# Designing a minibinder for an OmpA-like domain protein

The target was an OmpA-like domain-containing protein from Arcobacteraceae.

Target sequence: MKKFTIYSLLVASVLFTAGCSEKNVDMTVDNTPKQVVDNSESALNTIPETTINEITDGSFTMGGEADNGVYYIINGKKVLIENVYFGFDKYDLTTSMKDVVMNNANKLSAVNTASTIKVTGNTDEWGTDEYNYALGLKRAKVVKDVLINNGVNANVTLVTLGESNPACTEKTSACWQKNRRVEHALTK

Starting binder: DELVFDNLTEKEMIMGLLIAFYLALGQKFVNYLKDKEKQEEFISQFNKVGFNNTDEIVEEFLELVQ

Every structure and effect described here came from computational prediction, and none was measured.

## Helix 3 and helix 1 against the target helix

The first candidate was Gln45Glu, in binder helix 3, where the glutamine had rested against target Tyr131. The predicted binding verdict was strongly unfavorable. The variant could not be placed reliably on the target. Glutamate keeps roughly the same shape while adding negative charge, but the contacts did not explain the loss.

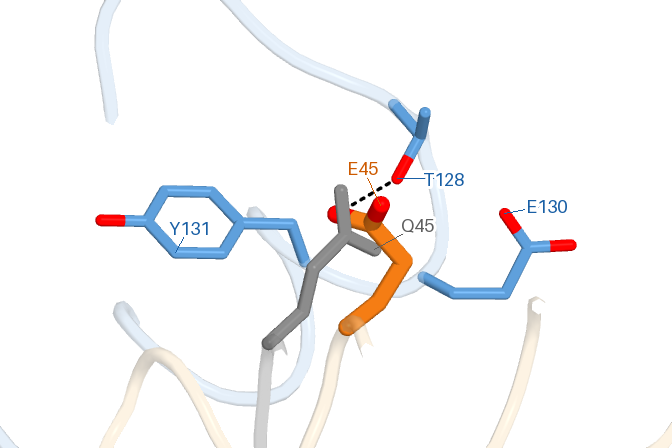
Gln45Glu near target Thr128, Glu130 and Tyr131, with the old side chain gray, the new one orange and target residues blue. These views use one predicted model apiece and draw its polar contacts as dashes; the text counts only contacts that most of the models share.

Val4Trp/Leu8Met/Val49Met changed a strand residue touching target Val159, a loop residue touching target Leu10, and a helix 3 residue nestled among target Tyr131, Ala134 and Leu135. With these introduced, the modelled complex was much weaker, and no dependable binding arrangement emerged. Enlarging either valine may have crowded the interface, though no single replacement could be blamed.

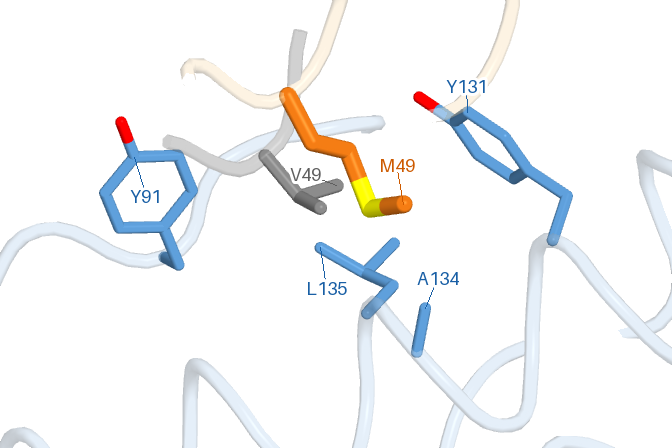
Val49Met beside target Tyr91, Tyr131, Ala134 and Leu135.

Met13Glu/Gln39Arg altered a helix 1 methionine lying against target Leu137 and Lys141, and a helix 3 glutamine with no persistent target contact. This variant was predicted to gain affinity and became the current lead. Glu13 preserved the packing and added a salt bridge to target Lys141, while Arg39 stayed unengaged. Binder Glu10 also paired with target Lys138, and binder Leu17 left target Tyr133. Matching acids to these lysines plausibly helped, although neither replacement was tested alone.

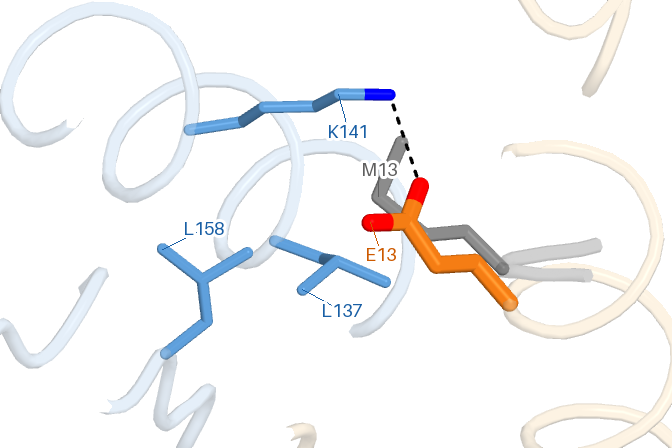
Met13Glu with target Leu137, Lys141 and Leu158.

Leu3Phe/Phe51Ile came next. Binder Leu3 had touched target Tyr133 and Thr160, sharing a backbone hydrogen bond with the latter, while Phe51, just past helix 3, had covered target Ala134, Leu137 and Lys138. The predicted call was sharply reduced binding, with the binder's position left uncertain. A ring may have been too bulky at position 3, or isoleucine too small at 51.

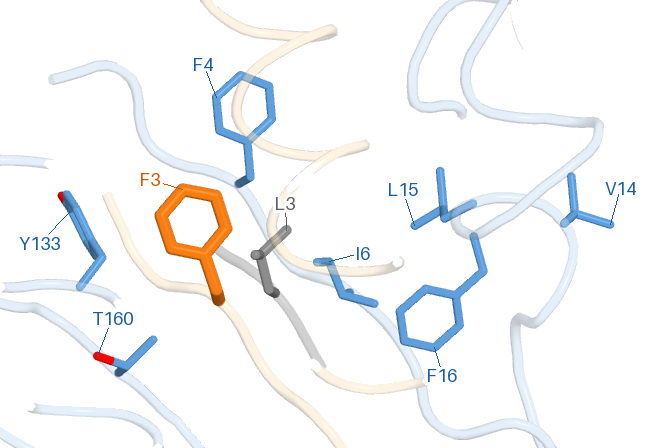
Leu3Phe with target residues including Val14, Tyr133 and Thr160.

Gln45Glu was then tried on the current lead, where the glutamine only grazed target Thr128 and Tyr131. The computed verdict on binding was unfavorable. Glu45 settled against target Tyr131, but the binder shifted and its Lys48 lost a salt bridge to target Asp89. That loss may have outweighed the closer packing in this background.

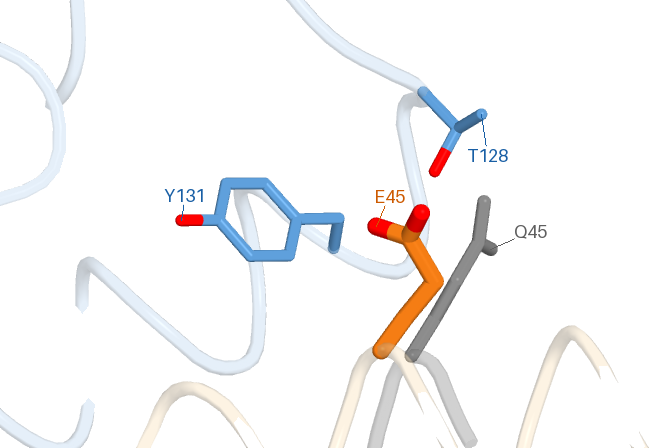
Gln45Glu alongside target Thr128 and Tyr131.

## The N-terminal strand and helix 1

In Glu2Leu/Ala20Leu, the old glutamate had formed a salt bridge with target Lys118 and leaned on target Val159 and Leu161. The helix 1 alanine had just brushed target Val14. With both leucines introduced, the complex was predicted to be about as tight, and the current lead stayed.

In a shifted arrangement, binder Leu20 and Leu17 met target Tyr133, and binder Asp6 paired with target Lys144. However, Leu2 made only glancing contact, binder Asp1 and Leu3 left target Tyr133, and the backbone bond to target Thr160 disappeared. Gains and losses seemed to cancel.

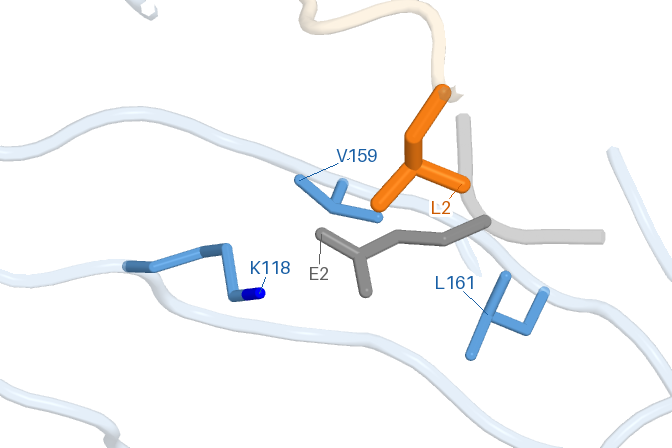
Glu2Leu near target Lys118, Val159 and Leu161, with the old binder overlaid on the new arrangement.

Phe5Asp/Leu8Met/Glu13Phe replaced a strand residue that touched target Leu137 and bonded to the backbone of target Leu158, a loop residue then without lasting contact, and the glutamate paired with target Lys141. The variant was expected to lose much of its affinity, and no trustworthy complex was modelled. Putting charge against a leucine and removing a salt bridge were both plausible causes.

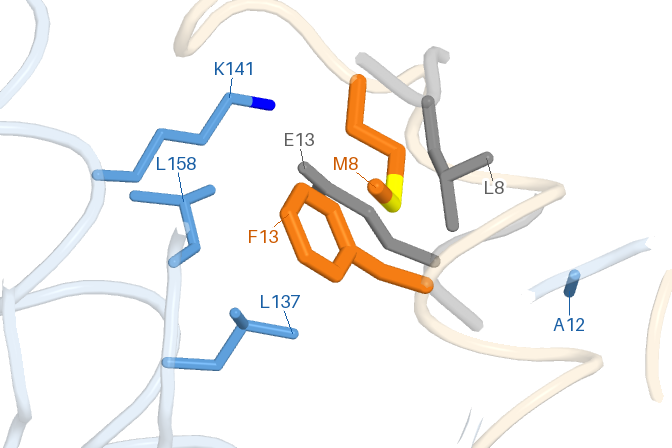
Glu13Phe and Leu8Met overlaid on the earlier arrangement, with target Ala12, Leu137, Lys141 and Leu158.

## The helical faces

Val49Ala shortened the helix 3 side chain seated among target Tyr131, Ala134 and Leu135. The predicted call was enhanced binding, making this the current lead. Alanine retained those neighbors, and binder Leu64 gained contact with target Phe4. A smaller residue probably let the helices fit more comfortably, which was also consistent with the poor showing of the candidate containing Met49.

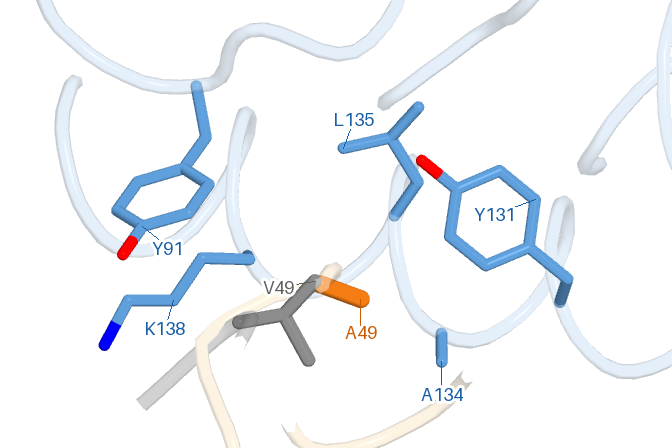
Val49Ala among target Tyr91, Tyr131, Ala134, Leu135 and Lys138.

Ala20Gly removed a helix 1 methyl group that now skimmed target Ala18. The modelled binding verdict was unfavorable. Gly20 had no consistent partner and binder Leu8 lost target Leu10, although binder Leu17 regained target Tyr133. Since glycine favors flexibility, a less stable helix was a likelier cause than the faint contact lost at position 20.

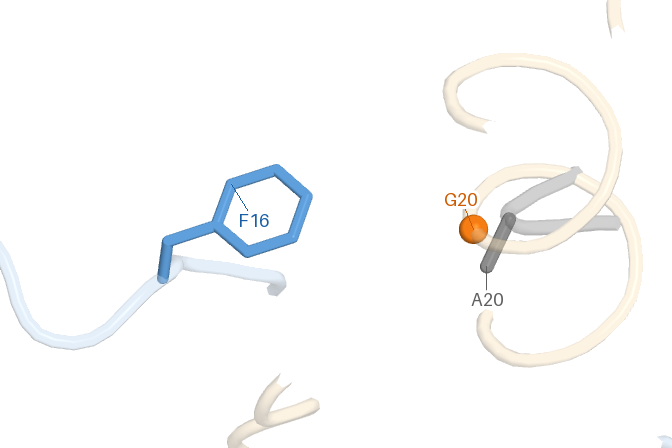
Ala20Gly shown with target Phe16.

Glu2Ala/Tyr32Ser/Gln45Glu spanned the binder. Glu2 had contacted target Lys118, Val159 and Leu161 and made a backbone hydrogen bond with target Thr17. Tyr32, in helix 2, had no regular partner, and Gln45 lay against target Tyr131. When these replacements were introduced, the predicted complex was tighter, and all three passed into the current lead.

Ala2 kept only target Leu161, Ser32 remained unengaged, and Glu45 added a hydrogen bond to target Thr128 while holding its packing. That bond may have helped, but Gln45Glu alone had twice been a setback, so its value apparently depended on the surrounding sequence, which now also included Ala49.

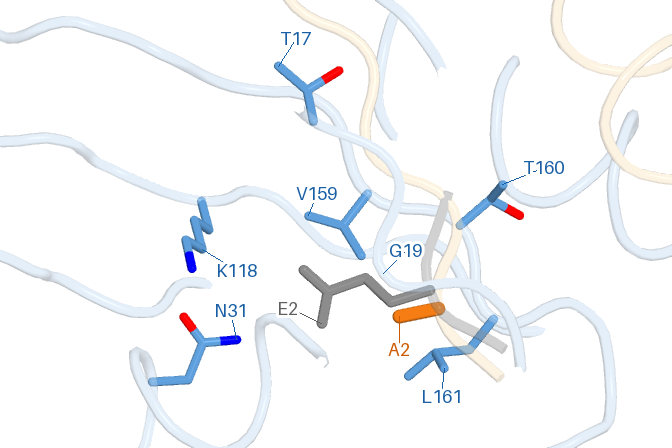
Glu2Ala with target residues including Thr17, Lys118, Val159 and Leu161.

## Around the strand pairing

Leu3His changed the strand residue that rested on target Tyr133 and paired with target Thr160. The variant was predicted to lose affinity heavily, and its placement was unreliable. As with phenylalanine earlier, a flat ring may have fitted poorly where leucine sat, and histidine is also more polar.

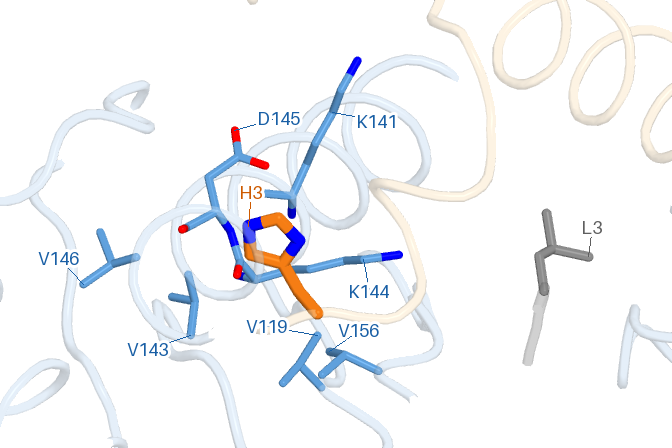
Leu3His overlaid on the earlier arrangement, with target residues including Lys141, Lys144 and Val156.

Ala2Tyr enlarged the residue just before the strand, where alanine touched target Leu161. The computed call was greatly reduced binding. Tyr2 found no stable partner, the binder moved, and its Asp1 and Leu3 lost target Tyr133. A new salt bridge from binder Asp6 to target Lys144 evidently did not compensate. The Leu2 candidate had shown similar changes, suggesting that hydrophobic bulk here displaced the N-terminus.

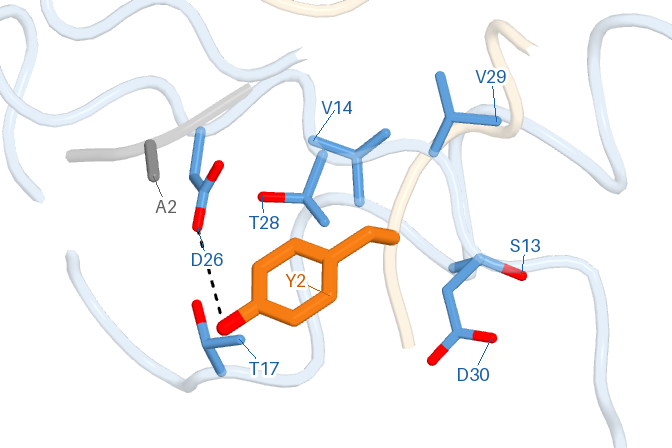
Ala2Tyr with target residues including Ser13, Val14 and Thr17, the old binder overlaid on the new arrangement.

Phe5Met exchanged the ring lying on target Leu137, at the position backbone-bonded to target Leu158. The predicted binding verdict was very unfavorable, with no well-defined complex. Methionine is still hydrophobic, so the site probably needed phenylalanine's broad, rigid shape, which aspartate had also lacked.

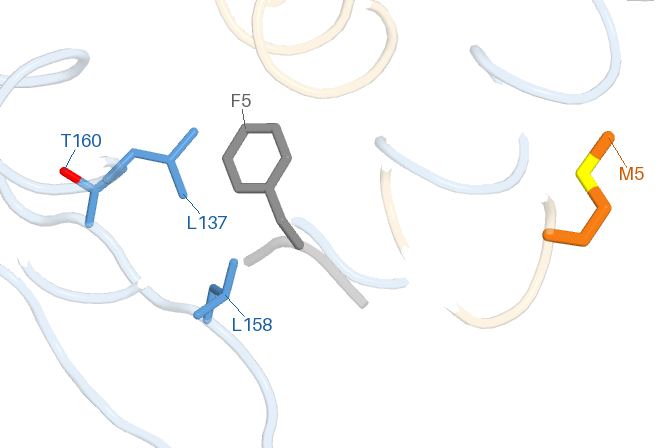
Phe5Met overlaid on the earlier arrangement, with target Leu137, Leu158 and Thr160.

## Around target Glu130 and the target's N-terminal helix

Phe21Tyr/Glu45Tyr altered a helix 1 ring touching target Glu130 and Tyr133, and the glutamate engaging target Thr128 and Tyr131. With both tyrosines introduced, the modelled complex was far weaker and its geometry uncertain. A buried hydroxyl at 21 or excess bulk at 45 could have been responsible.

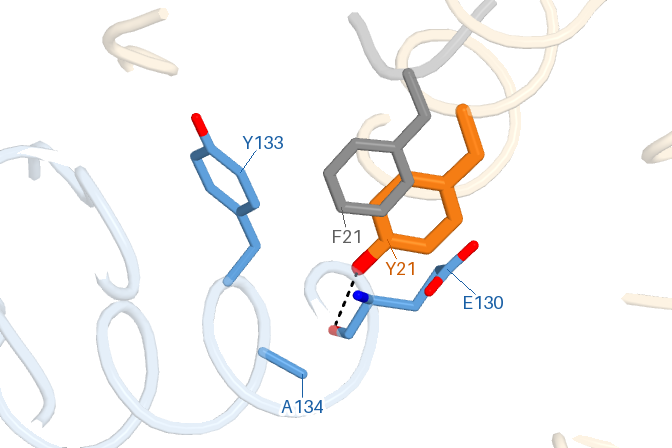
Phe21Tyr beside target Glu130, Tyr133 and Ala134.

In Asp6Met/Glu10Gln/Glu12Tyr, binder Asp6 had lightly met target Val156 and Thr157, Glu10 had paired with target Lys141, and Glu12 had leaned on target Leu10. The variant was expected to suffer a large loss of affinity, and its contacts could not be assigned reliably. Removing three acids may have weakened attraction to the target's lysines, though their individual roles remained unresolved.

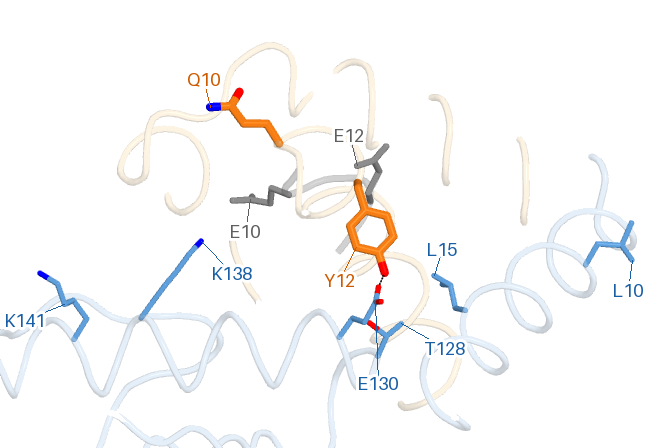
Glu12Tyr and Glu10Gln with target residues including Leu10, Lys138 and Lys141.

Leu3Met/Glu60Val replaced the leucine at target Tyr133 and Thr160, and a helix 4 glutamate hydrogen-bonded to target Tyr7. The predicted call was much poorer binding, without a credible placement. Valine's side chain cannot make that bond, and methionine may not have reproduced leucine's branched fit. Either could have contributed.

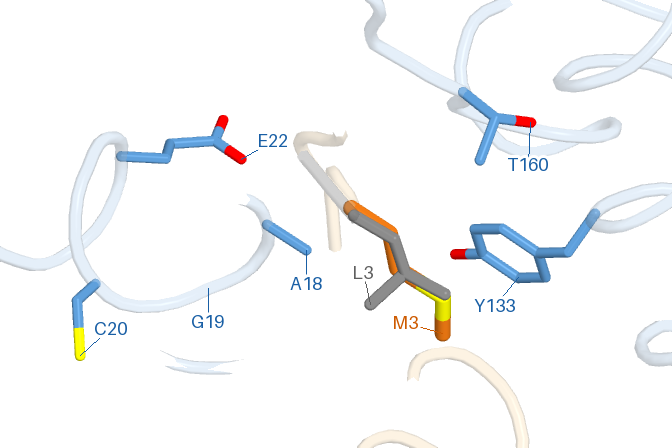
Leu3Met with target residues including Ala18, Tyr133 and Thr160.

## What this target wants

The best design overall carried Glu2Ala/Met13Glu/Tyr32Ser/Gln39Arg/Gln45Glu/Val49Ala. It was predicted to bind far better than the start, with a confidently modelled interface.

Final binder: DALVFDNLTEKEEIMGLLIAFYLALGQKFVNSLKDKEKREEFISEFNKAGFNNTDEIVEEFLELVQ

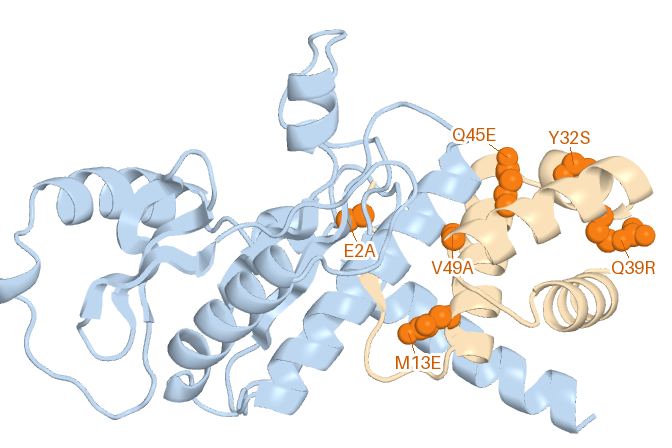
The whole final complex, with the target pale blue, the binder pale orange and side chains differing from the start as orange spheres.

The predictions favored a short binder strand paired with target Leu158 and Thr160, carrying leucine at position 3 and phenylalanine at 5. Every candidate altering either fared much worse. Binder Leu17, Phe21, Phe46 and Phe51 supplied hydrophobic cover around target Ala134, while Met15, Glu60 and Leu64 met target Tyr7, though none of these was tested alone.

The favored helices had a small alanine at 49, the only replacement that improved predicted binding by itself, and acids at 10 and 13 facing target Lys141. Binder Lys48 paired with target Asp89. Alanine at 2 and glutamate at 45 were favored only as part of a combination.

The predictions argued against tyrosine at 2, glycine at 20 and any assumption that one hydrophobic residue could stand in for another on the strand. More tentatively, because those replacements came in groups, they also disfavored extra bulk at 45 or 49 and stripping acids from the start of helix 1.